Reading a nanobody interface with 7,8-dihydroneopterin aldolase

The starting design is a 120-residue nanobody that sits on a largely helical patch of its target, 7,8-dihydroneopterin aldolase from Wohlfahrtiimonas, mainly through its CDR2 and CDR3 loops.

Target: MDTVIIRNLKAEAIIGIYDFERVAKQPVIISLEMAWDNKKPASTEDIADALDYEKVSKSVKALIESSSFQLVETLAETIAEHVLTTYGTQSLYLELKKPNAIDFTDYVGLSMTRTRADYA

Starting binder: QVQLVESGGGLVQPGGSLRLSCAASGFTVDEHVMTWVRQAPGKGPEWIAVIVYDVPLIRTDSTKGRFTISRDNAKNTLYLQMTSLKPEDTALYYCAKSKYIFGPDGIDYRGPGTQVTVSS

Backbone model:
């Protein structure tokens, strides 16, 4: 299945359980690979047939920057549910990175694959 | 001066529908996290729905598929469309402007609420 990719969407969020995390935003980096039939928009040349990655990016960034979850798992699930229920993709891969969490790593984080049925 | 005023509550039979309104003044609803919360007697507050940017989220399993959050930016008004109402939906419903999408931490302002009573 073809995908539409948002790679390394940069945002800042309140995320984590430590006192210093509850009071200051930190970088969060999100990547999405969203299932989409790219042959159709390629054949019609109609932007309405394409997944609007600008809208997805803006709404995901707004969601992240308005959040204050303790767990990255909760934030990731919230993003996945929003994208799957709003934008017509039937499945996605999501990677969430915290680049500043552990200073002797490049990042720590999680990845997940979810389908629209996971949120029905 | 920030003000939130809810309307549209009342007595309705099981299976009925209501649309609650929340008129806002002193700020623009599309630039903030807006939330519907309900509180039944003897229970804690329940966050039902939130909208930020174009991200509507419904948070309780019992209201998923029955309740929809939306806003009208021209009228600076938030809405909660409720369908297939059940007696357990009986509660005081209020809207709130909050800093974050969940939890009581960061509620900036709330309205006085509108009562919804679902009874035969």
């Amino acid at each position: 299945m073809d995908t539409v990719i948002i790679r390394n969407l940069k945002a800042e969020a309140i995320i984590g359980i430590y006192d210093f995390e509850r009071v200051a935003k930190q970088p969060v980096i999100i990547s999405l690979e969203m299932a989409w039939d790219n042959k159709k928009p390629a054949s019609t040349e109609d932007i309405a047939d394409a997944l609007d990655y600008e809208k997805v990016s803006k709404s995901v960034k707004a969601l992240i920057e308005s959040s204050s979850f303790q767990l990255v798992e909760t934030l990731a699930e919230t993003i996945a549910e929003h994208v799957l229920t709003t934008y017509g993709t039937q499945s996605l891969y999501l990677e969430l990175k915290k680049p500043n969490a552990i200073d002797f790593t490049d990042y720590v984080g999680l990845s997940m694959t979810r389908t629209r049925a996971d949120y029905a | 001066q920030v003000q939130l005023v809810e309307s549209g509550g009342g007595l309705v039979q099981p299976g009925g529908s209501l649309r609650l309104s929340c008129a806002a003044s002193g700020f623009t609803v599309d630039e903030h996290v807006m939330t519907w919360v309900r509180q039944a007697p003897g229970k804690g507050p329940e966050w039902i729905a939130v909208i930020v940017y174009d991200v509507p989220l419904i948070r309780t399993d019992s209201t998923k598929g029955r309740f929809t959050i939306s806003r009208d930016n021209a009228k600076n008004t938030l809405y909660l469309q409720m369908t297939s109402l059940k007696p357990e939906d009986t509660a005081l419903y209020y809207c709130a402007k909050s800093k974050y999408i969940f939890g009581p931490d960061g509620i900036d302002y709330r309205g006085p609420g509108t009562q919804v009573t679902v009874s035969s």

Numbering runs sequentially along each chain, not by an antibody scheme. In CDR2, binder Tyr53 rests against target Lys58, Ser59 and Ala62, and binder Val55 against target Ser59, Leu63 and His82. In CDR3, binder Tyr100 and Ile101 together cover target Ile14 and Ser66 through Phe69. The binder's framework Lys64 forms a salt bridge with target Glu81.

Every structure and binding outcome here is a computational estimate, and none has been measured. Each step mutates the reference, meaning the best design so far, and is compared with it.

Q: Binder Leu57 only grazes target Leu63, Thr78 and His82. Does p.Leu57Tyr give the target a stronger partner?

A: No, a far weaker one is predicted, with no reliable bound arrangement. Tyrosine's bulk or its polar hydroxyl may be hard to accommodate. The reference stays.

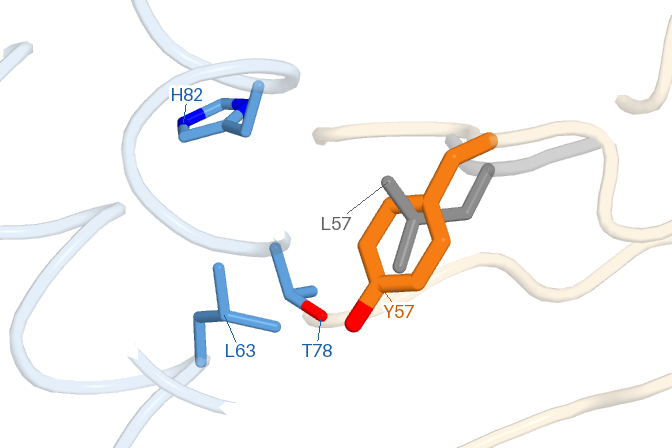
Mutation p.Leu57Tyr is laid onto the earlier pose, with the old side chain gray, the new one orange, and target Leu63, Thr78 and His82 blue. Dashes in these pictures mark polar contacts in a single prediction; a bond that most other predictions lack is treated as absent in the text.

Q: Binder Asp54 brushes target His82, and binder Pro56 has no lasting contact. Were the binder to carry p.Asp54Glu + p.Pro56Ile, how would it fare?

A: Likely better than the reference, so both mutations carry forward. Glu54 still just brushes His82 and Ile56 finds no steady partner. The contacts do not explain the gain, and neither mutation can be credited alone.

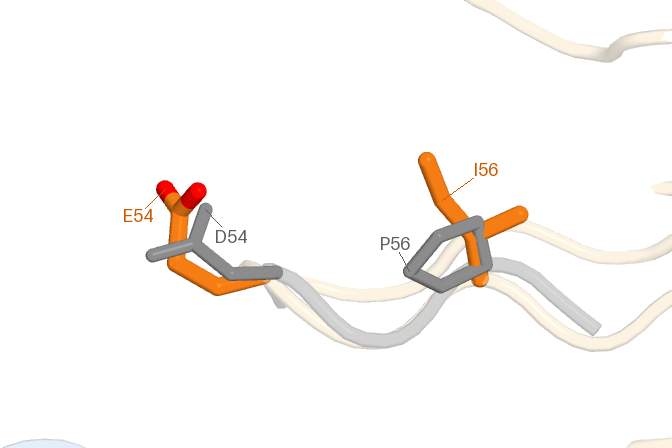
The binder carries p.Asp54Glu + p.Pro56Ile, with no target residue near enough to draw.

Q: Binder Leu57 now lies against target Thr78. With p.Leu57Phe, is predicted binding tightened or loosened?

A: Seemingly neither, and leucine stays. Phe57 reaches target Leu63 as well as Thr78. Binder Glu54 gains polar links to target Lys55 and Tyr87, while other contacts lapse, including the salt bridge to target Glu81. A ring appears tolerable here, which casts suspicion on tyrosine's hydroxyl.

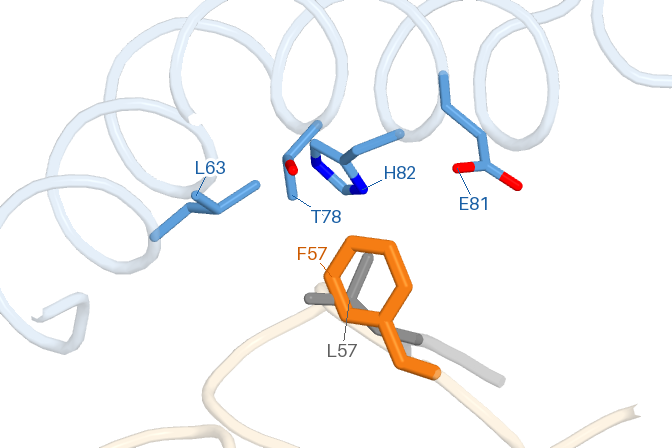
Mutation p.Leu57Phe appears with target Leu63, Thr78, Glu81 and His82.

Q: Binder Ile101 nestles against target Ser66, Ser67 and Phe69, with a backbone-to-backbone hydrogen bond to Ser66. Does p.Ile101Trp impair binding?

A: Yes, predicted binding is severely impaired, and the variant cannot be placed with confidence. The broad indole probably overfills the space. Isoleucine stays.

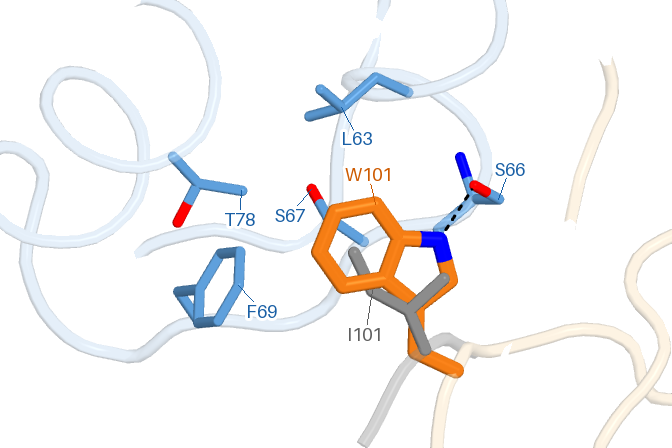
Mutation p.Ile101Trp appears with target Leu63, Ser66, Ser67, Phe69 and Thr78.

Q: At the same site beside target Ser66, Ser67 and Phe69, is binding worse or better with p.Ile101Leu?

A: Neither; the prediction is about unchanged, and the reference stands. Leu101 keeps those contacts and the backbone bond, though binder Tyr100 slips off target Ser66 and Ser67. An aliphatic side chain of equal size apparently serves about as well.

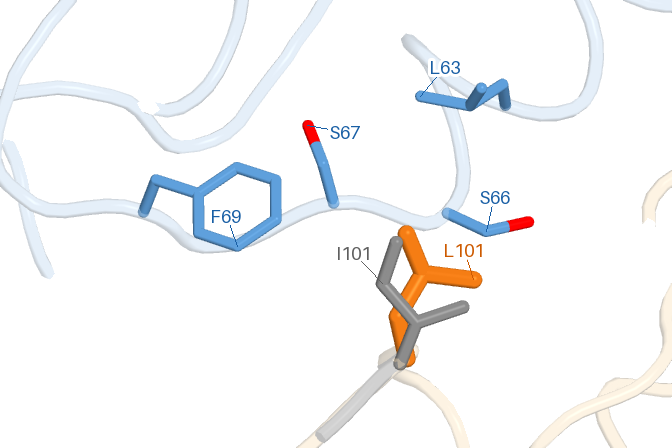
Mutation p.Ile101Leu appears with target Leu63, Ser66, Ser67 and Phe69.

Q: Binder Val55 touches target Ser59, Leu63 and His82, while binder Ile101 holds its place by target Phe69. Is the p.Val55Ile + p.Ile101Gly variant a stronger binder?

A: No, it is predicted to be far weaker, has no convincing pose, and is dropped. Glycine removes side-chain packing and isoleucine may crowd the valine site, but their effects cannot be separated.

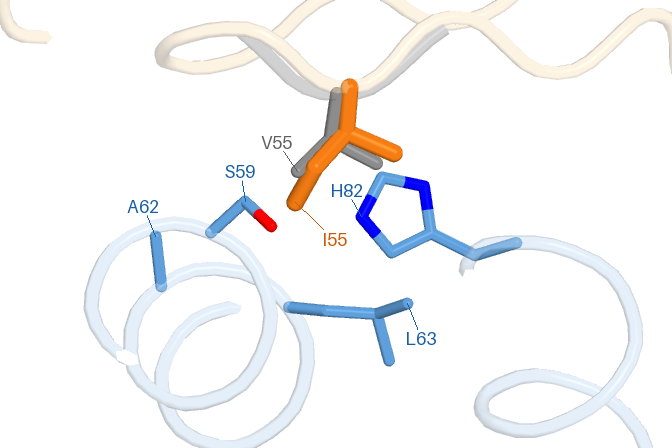
Mutation p.Val55Ile appears with target Ser59, Ala62, Leu63 and His82.

Q: Binder Tyr53 leans on target Ala62, and binder Ile101 on target Ser66, Ser67 and Phe69. Does p.Tyr53Arg + p.Ile101Thr give the target a stronger partner?

A: No, the modelled partner is much weaker and its placement uncertain, so neither mutation is kept. Both put more polar groups at packing sites, and either could be responsible.

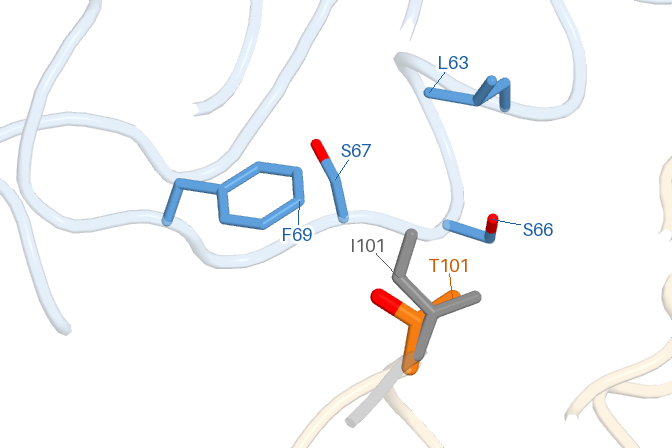
Mutation p.Ile101Thr appears with target Leu63, Ser66, Ser67 and Phe69.

Q: Binder Val55 sits among target Ser59, Leu63 and His82. Were the binder to carry p.Val55Leu, how would it fare?

A: Likely worse than the reference, which stays. Leu55 keeps Leu63 and His82 but loses Ser59, and the binder also gives up packing with target Thr78 and the salt bridge to target Glu81. Leucine is hydrophobic too, but its extra length may shift the loop.

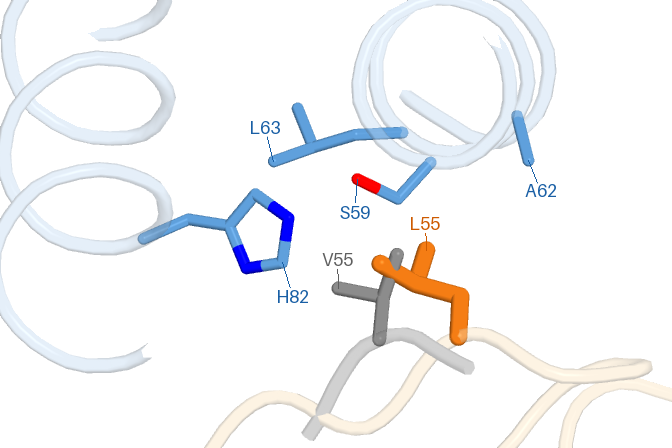
Mutation p.Val55Leu appears with target Ser59, Ala62, Leu63 and His82.

Q: Binder Tyr100 spreads across target Ile14, Ser66, Ser67 and Ser68. With p.Tyr100Asp, is predicted binding tightened or loosened?

A: Greatly loosened, by the look of it, so tyrosine stays. Asp100 merely skims Ser66 and Ser68, and contacts gained elsewhere do not compensate. A short, charged side chain probably cannot replace the ring's broad packing surface.

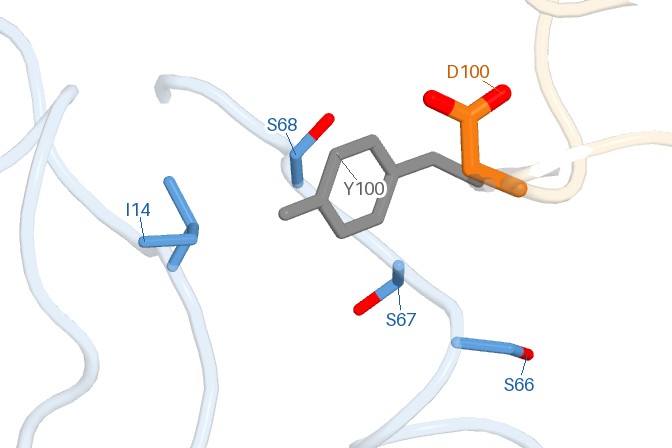
Mutation p.Tyr100Asp appears with target Ile14, Ser66, Ser67 and Ser68.

Q: Binder Ile101 still meets target Ser66, Ser67 and Phe69. Does p.Ile101Tyr impair binding?

A: Yes, computed binding falls sharply, no trustworthy pose emerges, and the reference holds. Together with tryptophan and leucine, this suggests room for a medium aliphatic group but not a large aromatic one.

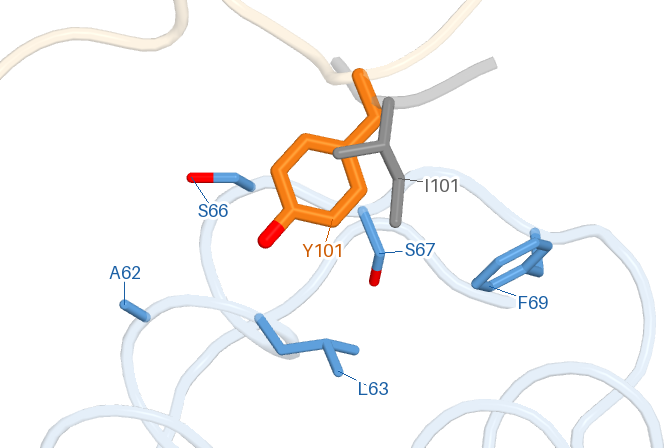
Mutation p.Ile101Tyr appears with target Ala62, Leu63, Ser66, Ser67 and Phe69.

Q: Binder Val52 rests against target Ser66. Is binding worse or better with p.Val52Gln?

A: Worse, as modelled, so valine stays. Gln52 trades that packing for a hydrogen bond to Ser66, and other CDR2 residues gain contacts with target Thr78, Glu81 and Tyr87. The new bond may not repay the cost of taking a flexible amide out of water.

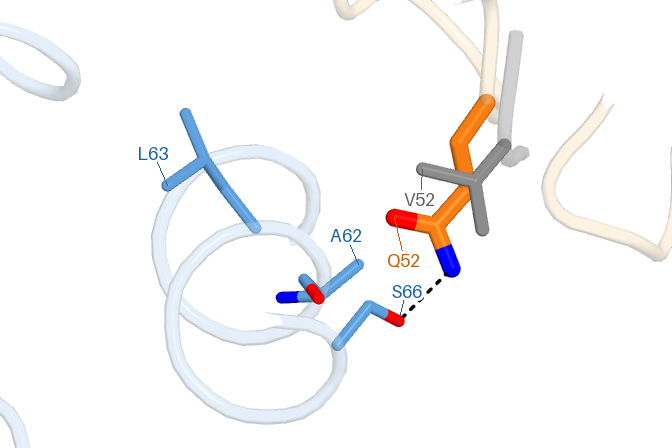
Mutation p.Val52Gln appears with target Ala62, Leu63 and Ser66.

Q: Binder Tyr100 covers target Ile14 and Ser66 through Ser68. Is the p.Tyr100Gln variant a stronger binder?

A: No, it is expected to be weaker and is set aside. Gln100 touches only Ser68, forming a hydrogen bond, and binder Ile101 loses target Ser67 and Phe69. The ring may both cover this surface and help seat its neighbor.

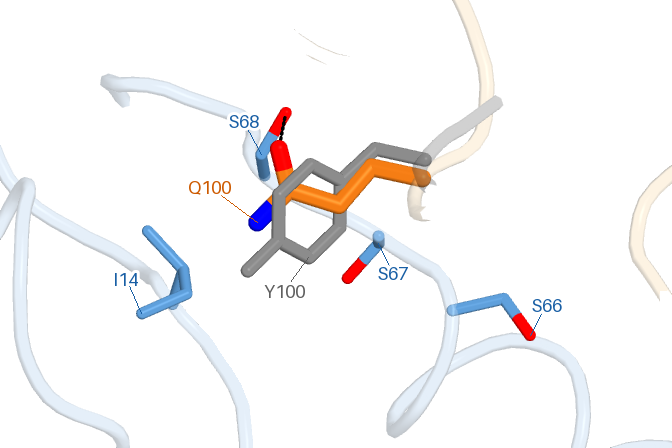
Mutation p.Tyr100Gln appears with target Ile14, Ser66, Ser67 and Ser68.

Q: Binder Gly103 makes no consistent target contact. Does p.Gly103Asp give the target a stronger partner?

A: Yes, a stronger one is predicted, and it becomes the reference. Asp103 lightly touches target Ser68. A polar partner for serine or a less flexible loop could help, though such faint contact settles little.

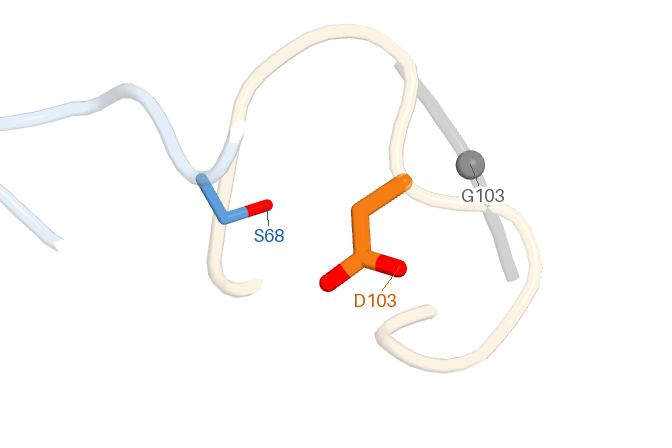
Mutation p.Gly103Asp appears with target Ser68.

Q: Binder Val55 remains against target Ser59, Leu63 and His82. Were the binder to carry p.Val55Gln, how would it fare?

A: Likely far worse than the reference, so valine stays. Gln55 contacts Ser59 and His82 and hydrogen-bonds to the Ser59 backbone, but loses Leu63. As with leucine, a longer side chain seems unable to reproduce valine's compact, nonpolar fit.

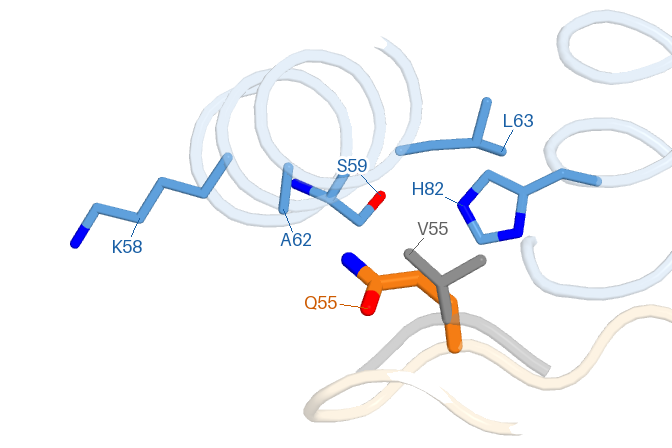
Mutation p.Val55Gln appears with target Lys58, Ser59, Ala62, Leu63 and His82.

Q: Binder Val55 occupies the patch around target Leu63, and binder Tyr100 the one around target Ser67. With p.Val55Asp + p.Tyr100Gln, is binding tightened or loosened?

A: Much loosened, by prediction, with no dependable pose, and the reference stands. Glutamine at 100 is already unfavorable alone, and a charge beside Leu63 plausibly adds to the cost.

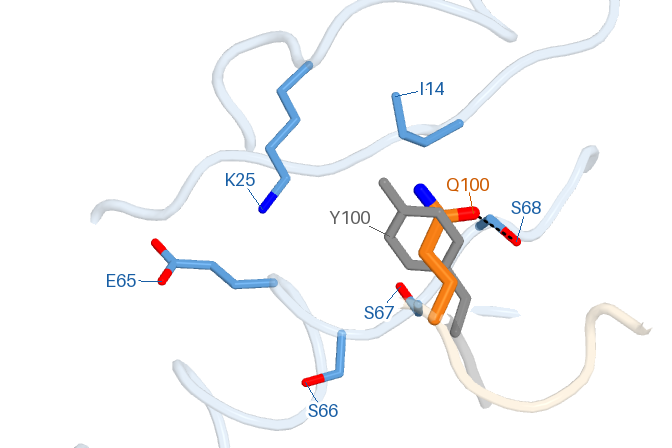
Mutation p.Tyr100Gln appears with target Ile14, Lys25, Glu65 and Ser66 through Ser68.

Q: Binder Pro104 has no stable contact with the target. Does p.Pro104Trp impair binding?

A: No, it improves predicted binding and carries forward. Trp104 has no stable contact either, although binder Leu57 now also reaches target Glu81. Direct contacts do not explain the gain; replacing proline may change how CDR3 sits.

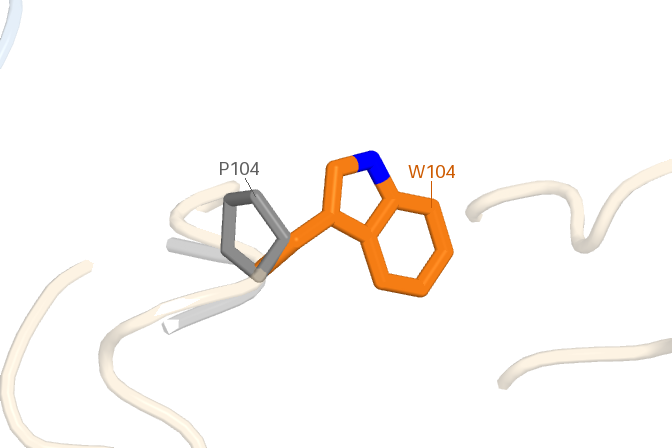
The binder carries p.Pro104Trp, with no target residue near enough to draw.

Q: Binder Leu57 now presses against target Thr78, Glu81 and His82. In this setting, is binding worse or better with p.Leu57Tyr?

A: Far worse, as computed, so leucine stays. Tyr57 keeps Thr78 and Glu81 and hydrogen-bonds to the latter, but loses His82. Binder Tyr53 gains target Lys58 and Ser59, while binder Ile101 loses target Leu63. Given the earlier tolerance of phenylalanine, accommodating the hydroxyl may be what unsettles the fit.

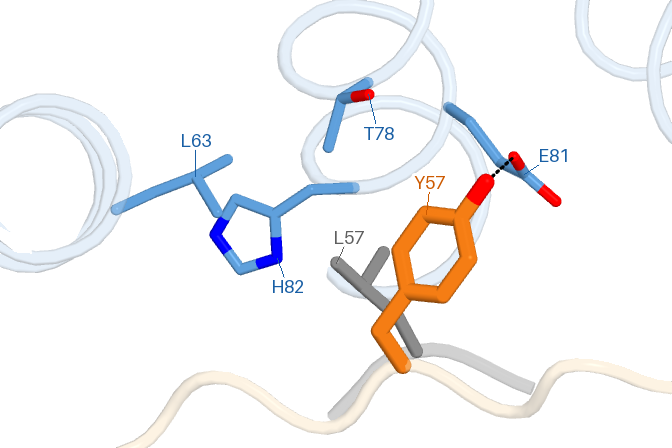
Mutation p.Leu57Tyr appears with target Leu63, Thr78, Glu81 and His82.

The best design of the series carries p.Asp54Glu + p.Pro56Ile + p.Gly103Asp + p.Pro104Trp. It is predicted to bind far better than the start, with a confidently modelled interface.

Final binder: QVQLVESGGGLVQPGGSLRLSCAASGFTVDEHVMTWVRQAPGKGPEWIAVIVYEVILIRTDSTKGRFTISRDNAKNTLYLQMTSLKPEDTALYYCAKSKYIFDWDGIDYRGPGTQVTVSS

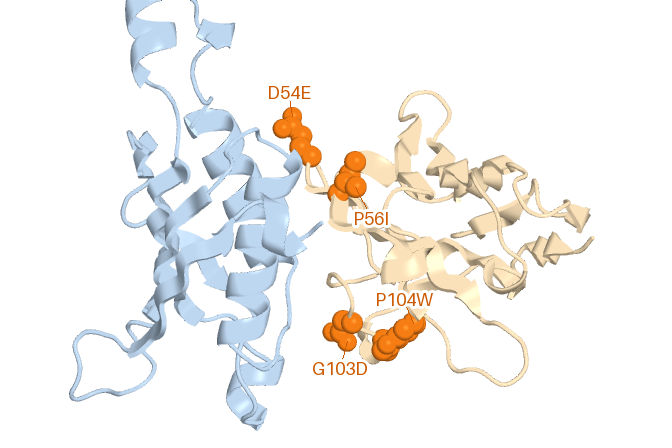
The final complex shows the target pale blue, the binder pale orange, and side chains that differ from the start as orange spheres.

Against this target, the predictions favor closely fitted packing from both binder loops. In CDR2, that means compact valines at 52, against target Ser66, and at 55, against target Ser59, Leu63 and His82. Binder position 57 suits leucine or phenylalanine beside target Thr78. In CDR3, they favor tyrosine at 100, across target Ile14 and Ser66 through Ser68, and isoleucine or leucine at 101, beside target Phe69 with a backbone bond to Ser66.

Around this core, the best model has binder Tyr53 on target Ala62, binder Arg59 in a salt bridge with target Glu81, and binder Asp103 hydrogen-bonded to target Ser68. Binder Trp104 and the Glu54 and Ile56 pair are also favored, for reasons the contacts leave open.

The predictions advise against large aromatics at binder position 101, tyrosine at 57, longer or polar side chains at 55, glutamine at 52, and aspartate or glutamine at 100. In these variants, a new hydrogen bond does not make up for lost packing.